# Tuning a minibinder against Trypanosoma Arp2/3 subunit 5

The target was actin-related protein 2/3 complex subunit 5 from Trypanosoma.

Target sequence: MSRMAPLLDKVENIPFPNLTFPHIRNIASELVTMGASDADIERELTSLTSQQQDTLMKVLYCCLEHDSKSSSTYFRWHAKLYALVGPGSITRVLTEKKV

Starting binder sequence: SSLIEALRRVVENAETAEEAVEEAEEAAEGDDEARRYVKALKETVEKNGLPLEMVRPLLLAYIRRLAS

This is the structural model for those sequences.
Amino acid sequence: MSRMAPLLDKVENIPFPNLTFPHIRNIASELVTMGASDADIERELTSLTSQQQDTLMKVLYCCLEHDSKSSSTYFRWHAKLYALVGPGSITRVLTEKKV
Amino acid sequence: SSLIEALRRVVENAETAEEAVEEAEEAAEGDDEARRYVKALKETVEKNGLPLEMVRPLLLAYIRRLAS
């Protein structure tokens, strides 16, 4: 069962320019504590809906901006998510941040 | 700050992901936190084959952290 899906649902309606680390602290904790293996990361990501995957992409950028200590973990999740969803998700997310 | 400016030049000028992380690594010399971030990014590029279009926003995220 996905532990991140309900957490992502809680923040999916926050516009990316307004998304801050306090909003997503619990998700960041799950990213750090959950994903020991590539298989676990891939299983979690494929269990998410397309909207939850886009939300997670925004969360990962927020995590990288505010918690550099865990950047290796966030990069692993980001790379796997990118491989799954492709560059269009990145473009959407980054356009929303700058607007 | 000279680190922020150097990293912005990398984002603007690099033509490949590999070039971007190598130049960022050089820019980050002398700053332990920046070196760790860029090393982790470089390793991710090497392991997962991240394209330049992914490396640029990851470097911009670090620049925004430095500027905040």
């Amino acid at each position: 069962m996905s532990r991140m899906a309900p957490l992502l649902d809680k923040v999916e309606n926050i516009p990316f320019p307004n998304l801050t680390f306090p909003h997503i602290r619990n998700i960041a904790s799950e990213l750090v504590t959950m994903g020991a293996s590539d298989a676990d990361i891939e299983r979690e990501l494929t269990s998410l809906t397309s909207q939850q995957q886009d939300t997670l992409m925004k969360v990962l950028y927020c995590c990288l901006e505010h918690d550099s200590k865990s950047s290796s973990t966030y990069f692993r999740w980001h790379a796997k998510l990118y491989a799954l969803v492709g560059p269009g998700s990145i473009t959407r997310v980054l356009t929303e941040k700058k607007v | 700050s000279s680190l922020i400016e150097a990293l912005r030049r990398v984002v603007e000028n690099a033509e490949t992901a590999e070039e971007a992380v190598e130049e960022a690594e050089e820019a980050a010399e002398g700053d332990d936190e920046a070196r760790r971030y860029v090393k982790a990014l470089k390793e991710t590029v090497e392991k997962n084959g991240l394209p330049l279009e992914m490396v640029r926003p990851l470097l911009l995220a670090y620049i925004r952290r430095l500027a905040s």

All structures and binding effects described here came from prediction rather than measurement.

## 1. L60Q and A61P

In the L60Q/A61P candidate, the predicted interaction with the target was greatly strengthened, making it the running best. The binder's Ala61, in helix 4, had only grazed target Leu64 and Glu65, whereas proline nestled against both and reached Tyr61. Position 60 made no lasting contact either way, so the ring's fuller fit was the likelier cause. Nearby, binder Arg65 moved its hydrogen bond from target Ser68 to the backbone of Glu65.

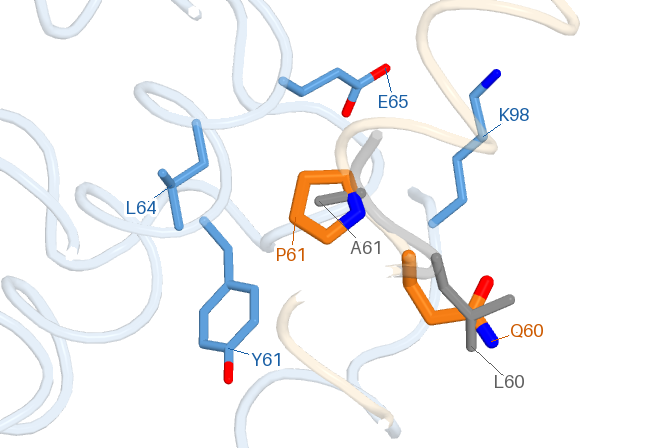
A61P and L60Q near target Tyr61, Leu64 and Glu65, with old side chains gray, new ones orange and target residues blue. In every panel, a dashed line is a polar contact in that particular model; the discussion ignores those that don't recur across predictions.

## 2. E22D and P61A

E22D and P61A, when placed in the running best, shifted predicted binding very unfavorably, and were dropped. Binder position 22 had no stable contact with either acid, while the restored alanine only brushed target Tyr61, Leu64 and Glu65. This reversal again pointed to the proline, although neither comparison isolated it.

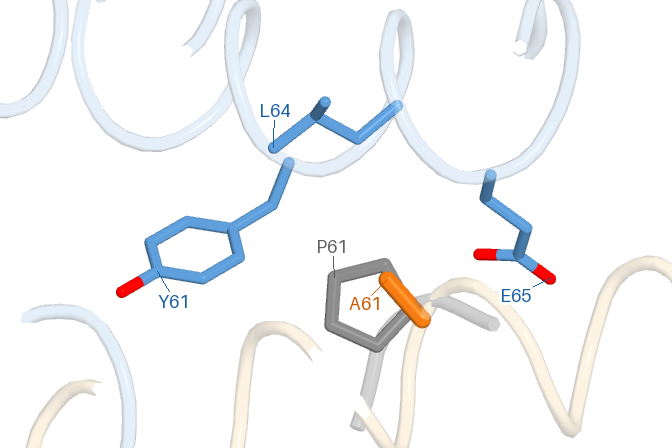
P61A beside target Tyr61, Leu64 and Glu65.

## 3. P57W and Y62T

With P57W and Y62T, the running best was predicted to remain by far the better binder. Binder Pro57 had touched target Tyr61 and Ile90; tryptophan spread across Phe16, Tyr61, Glu65 and Lys97, and the binder shifted. Threonine at binder position 62 lost tyrosine's contact with target Ser68. The bulky indole may have gained its surface by disturbing the fit elsewhere.

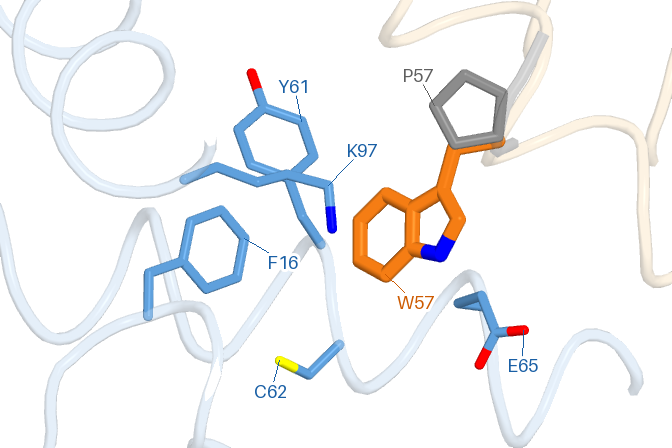
P57W near target Phe16, Tyr61, Glu65 and Lys97, with the old binder laid onto the new pose.

## 4. Y37E and E53P

Y37E with E53P was flagged as probably much looser than the running best. Binder Tyr37, in helix 3, had covered target Leu64, Ser68, Ser71 and Phe75, and binder Glu53 had hydrogen-bonded to target Tyr82. The candidate had no reliable placement, but a charge in place of the aromatic ring plausibly suited that partly nonpolar patch poorly.

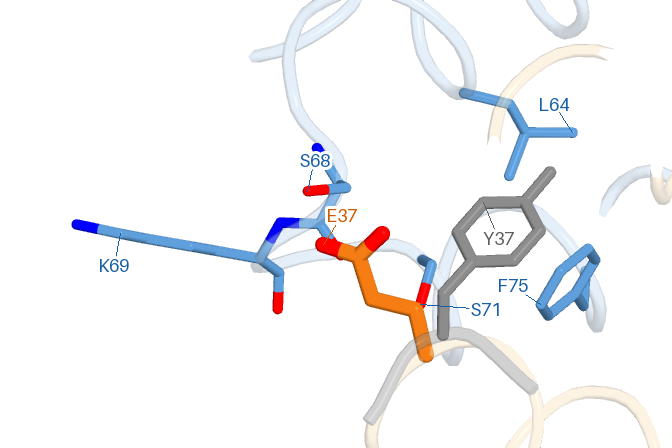
Y37E near target Leu64, Ser68, Ser71 and Phe75, with the variant laid onto the earlier pose.

## 5. A40Q and E53K

Modelling suggested that A40Q and E53K severely hindered recognition of the target. Binder Ala40 had sat against target Ser72 and Phe75, perhaps leaving too little room for glutamine. Lysine also replaced the binder glutamate that had bonded to target Tyr82. The resulting complex was too uncertain to separate these explanations.

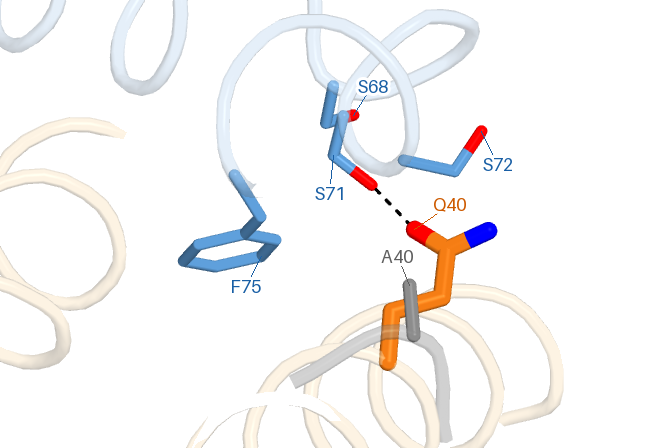
A40Q beside target Ser71, Ser72 and Phe75.

## 6. Y37F, L58V and Y62N

In the Y37F/L58V/Y62N candidate, the computed interaction was greatly weakened. The binder adopted a different pose, with its Phe37 against target Tyr61, Leu64, Phe75 and His78. Binder Val58 touched target Tyr61 and Leu64, giving up leucine's contacts with Phe75 and His78. Binder Asn62 left target Ser68 for Phe75 and a hydrogen bond to the Leu64 backbone. Even a set with seemingly mild mutations had rearranged the interface.

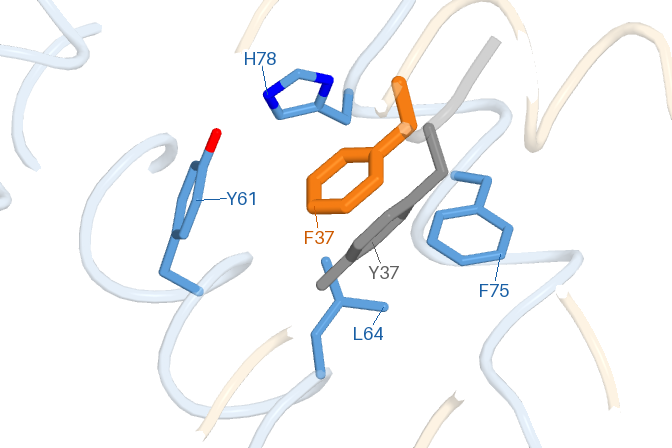
Y37F near target Tyr61, Leu64, Phe75 and His78, with the old binder laid onto the new pose.

## 7. M54V and P57A

M54V and P57A shifted predicted binding favorably, and this candidate became the running best. Binder Val54 kept methionine's contacts with target Tyr82 and Ile90 but not His78. Binder Ala57 kept target Tyr61 and released Ile90. These lost contacts did not explain the gain; one possibility was that alanine, which has a backbone hydrogen-bond donor that proline lacks, steadied helix 4.

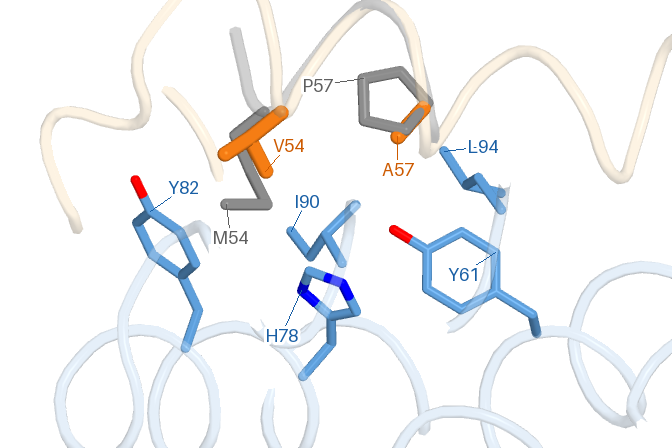
M54V and P57A near target Tyr61, His78, Tyr82 and Ile90.

## 8. L58K and R64Y

Against L58K and R64Y, the running best was expected to bind far better. Binder Leu58 had lain among target Tyr61, Phe75 and His78, and binder Arg64 had formed a salt bridge with target Glu65. No dependable pose emerged, plausibly because one mutation put charge into an aromatic cluster while the other removed a charge pair.

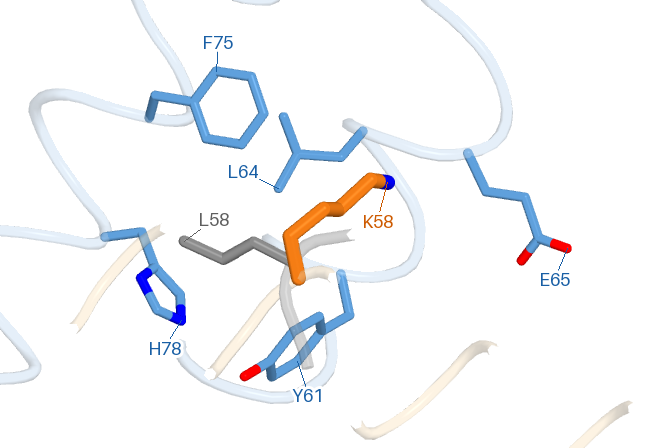
L58K among target Tyr61, Phe75 and His78.

## 9. N48L and P51E

N48L with P51E was marked as probably far looser than the running best. Binder Asn48, late in helix 3, had touched target Ala79, and Pro51 in the following loop had rested on target Tyr82. The candidate's position was uncertain. Losing proline's rigidity and nonpolar ring may have loosened this corner.

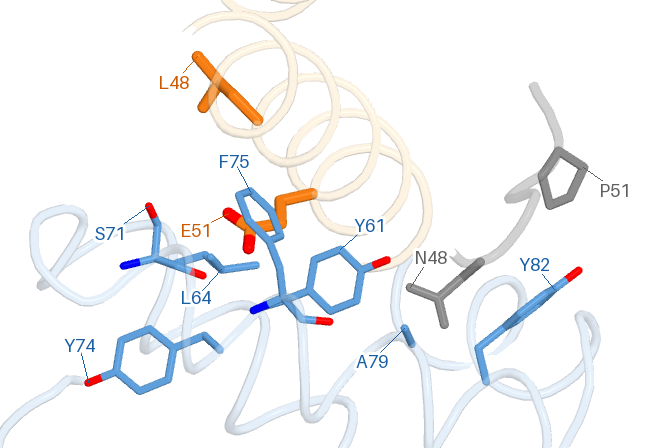
P51E and N48L with target Phe75, Ala79 and Tyr82, the variant laid onto the earlier pose.

## 10. E33D, A40R and L58R

The prediction was that E33D, A40R and L58R strongly hindered recognition. Shortening binder Glu33 removed its hydrogen bond to target Ser68. Both arginines still touched target Phe75 and added hydrogen bonds: Arg40 to Ser71 and the Ser68 backbone, Arg58 to His78 and the Phe75 backbone. Those bonds probably could not repay the cost of taking large charged groups out of water.

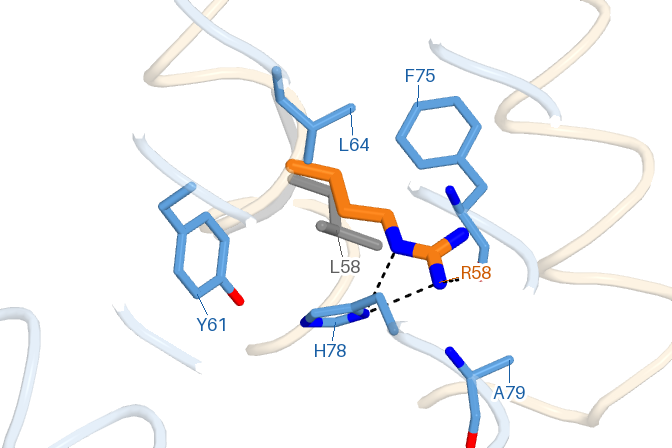
L58R among target Tyr61, Phe75 and His78.

## 11. Y37T and T44W

In the Y37T/T44W candidate, the modelled interaction was much weaker. Binder Thr37 lost tyrosine's contact with target Leu64 and only skimmed Ser71 and Phe75. Binder Trp44 kept threonine's contact with target Phe75, reached Arg76 and hydrogen-bonded to the Ser72 backbone. The added ring apparently could not replace the one removed.

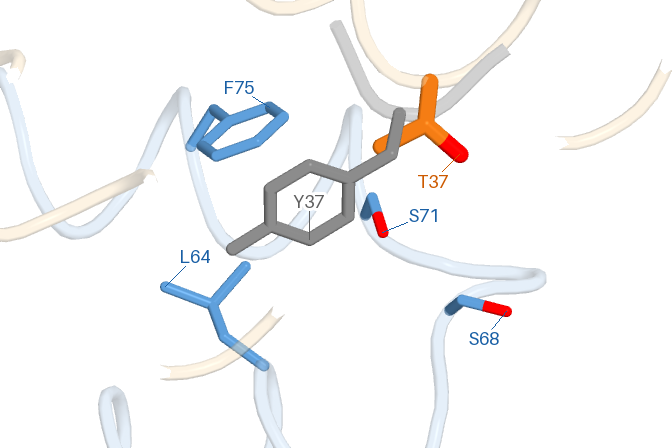
Y37T near target Leu64, Ser68, Ser71 and Phe75.

## 12. E33L, A40S and E53D

E33L, A40S and E53D together shifted computed binding favorably, giving a new running best. Binder Leu33 traded a hydrogen bond to target Ser68 for close contact with Ser68 and Lys69. Binder Ser40 preserved alanine's fit against target Ser72 and Phe75, while position 53 had no persistent contact before or after. Leucine's coverage of the target loop may have helped, though no mutation was tested alone.

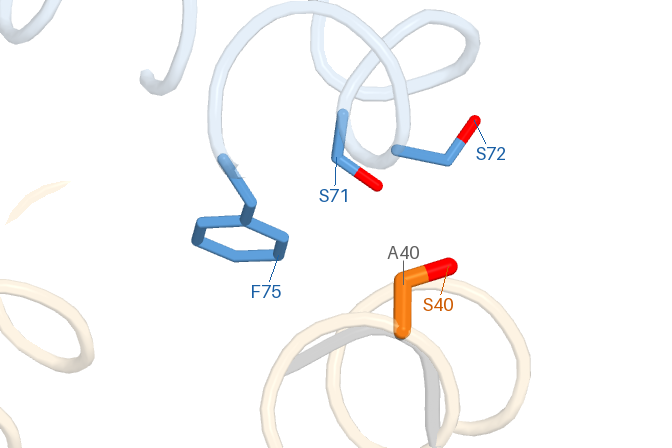
A40S beside target Ser71, Ser72 and Phe75.

## 13. L58K and R64Q

Had L58K and R64Q gone ahead, predicted binding would have fallen far below the running best. Binder Arg64 had touched target Phe16 and paired with Glu65, a salt bridge that neutral glutamine could not make. Lysine again replaced the binder leucine lying against target Tyr61, Phe75 and His78, and again no trustworthy pose resulted.

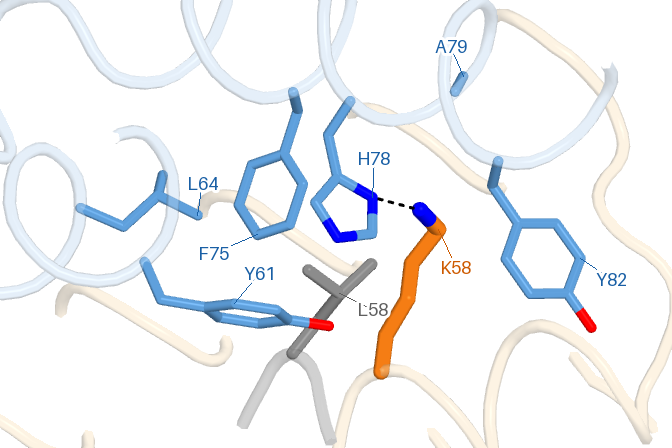
L58K near target Tyr61, Leu64, Phe75 and His78.

## 14. L33M, L58F and P61H

L33M, L58F and P61H were flagged as probably binding much more loosely than the running best. The candidate could not be placed reliably. Methionine replaced the leucine on the target's Ser68–Lys69 loop, and larger rings replaced binder Leu58 and Pro61, both neighbors of target Tyr61. Crowding was plausible, suggesting that position 58 needed the right shape as well as hydrophobicity.

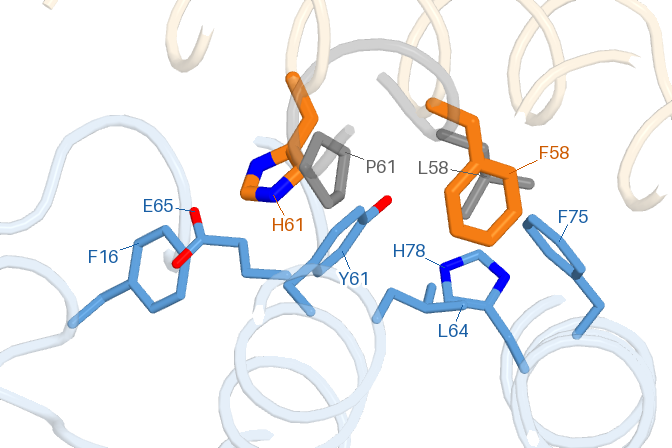
L58F and P61H near target Tyr61, Leu64, Glu65, Phe75 and His78.

## 15. Y37H, A57M and R65I

Modelling indicated that Y37H, A57M and R65I greatly impaired recognition, leaving the pose unresolved. Histidine offered a smaller ring than binder Tyr37 to target Leu64 and Phe75, and methionine added bulk beside target Tyr61. Isoleucine could not reproduce binder Arg65's hydrogen bond to target Ser68. Any of these could have contributed.

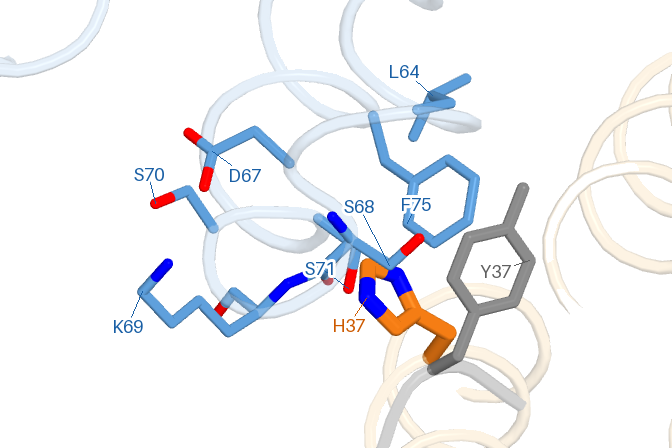
Y37H near target Leu64, Ser68, Ser71 and Phe75, with the variant laid onto the earlier pose.

## 16. L50N and A57V

In the L50N/A57V candidate, the predicted interaction was sharply weakened. Binder Leu50 had leaned on target Tyr82, but the binder docked differently and asparagine met Leu94 instead. Binder Val57 lost alanine's contact with target Tyr61. A more polar loop, or a branched residue less suited to a helix, may have undermined the earlier arrangement.

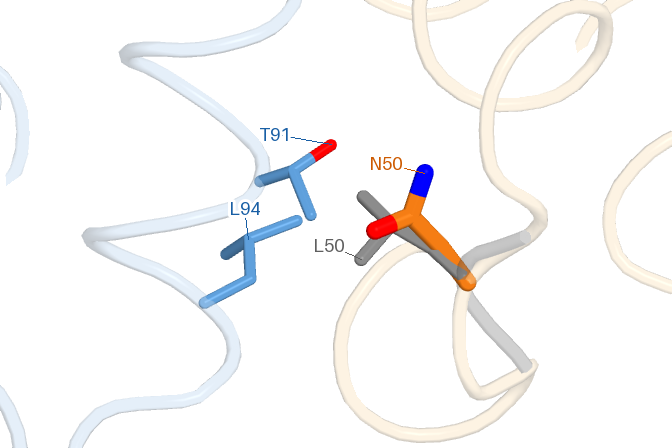
L50N near target Thr91 and Leu94, with the old binder laid onto the new pose.

## 17. P51L and L58N

P51L and L58N, once introduced, shifted modelled binding very unfavorably. Binder Leu51 touched target Pro87 instead of Tyr82. Binder Asn58 hydrogen-bonded to target Tyr61 and still met Phe75, but lost His78. Binder Thr44, Asn48 and Ala57 also lost contacts, suggesting a broader loosening that the new bond could not offset.

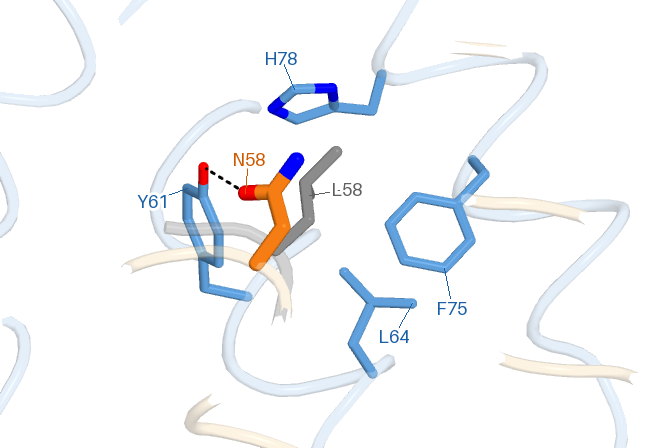
L58N among target Tyr61, Leu64, Phe75 and His78.

## 18. R36E, T44W and R64Q

Compared with R36E, T44W and R64Q, the running best remained much the stronger predicted binder. Binder Glu36 lost arginine's hydrogen bond to the target Lys69 backbone, while Trp44 extended beyond target Phe75 to Ser72 and Arg76. Binder Gln64 gave up the salt bridge with target Glu65 and bonded to the Leu94 backbone. The pose shifted, drawing binder Tyr37 off target Ser68 and Ser71, and the new contacts seemingly did not compensate.

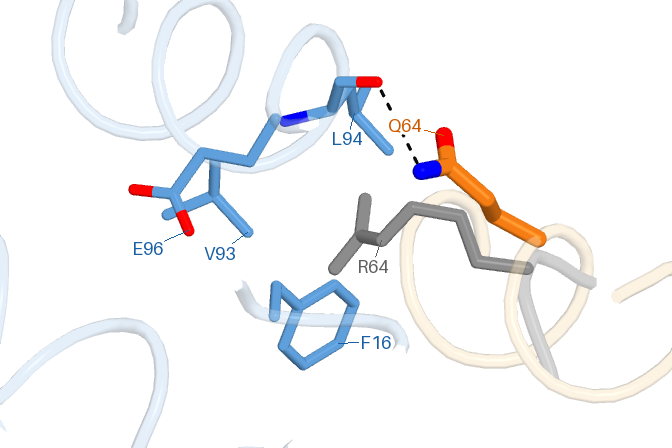
R64Q near target Phe16 and Leu94, with the old binder laid onto the new pose.

## The final design

Candidate 12 was the overall best, carrying E33L, A40S, E53D, M54V, P57A, L60Q and A61P. It had a confidently modelled interface and was predicted to bind far better than the start.

Final binder sequence: SSLIEALRRVVENAETAEEAVEEAEEAAEGDDLARRYVKSLKETVEKNGLPLDVVRALLQPYIRRLAS

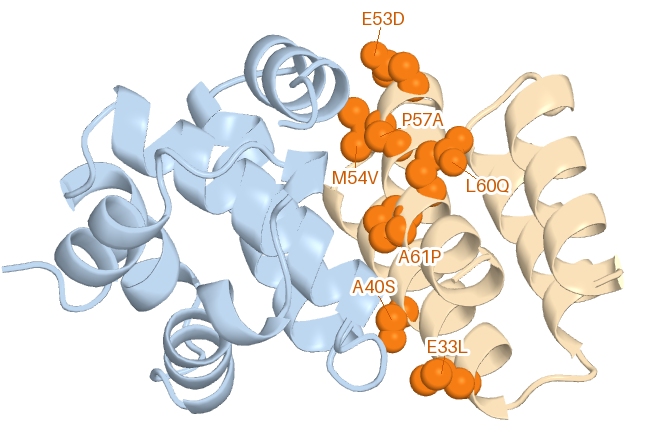
The final complex, with the target pale blue, the binder pale orange and mutated side chains as orange spheres.

Because mutations came in groups, the preferences at single positions remained inferences. The predictions favored a largely nonpolar core in which binder Tyr37, Leu41, Thr44 and Leu58 surrounded target Phe75, and Leu58, Pro61 and a small residue at 57 met target Tyr61. Binder position 40 suited alanine or serine, while Leu50, Pro51 and Val54 covered target Tyr82.

Around that core, the predictions favored binder Leu33 and Arg36 at the target's Ser68–Lys69 loop, Tyr62 and Arg65 at Ser68, and salt bridges from binder Arg64 to target Glu65 and binder Lys47 to target Asp38. They argued against replacing binder Tyr37, Pro51, Leu58, Pro61 or Arg64, putting bulky side chains at 40, 44 or 57, and trading snug nonpolar contacts in the core for hydrogen bonds.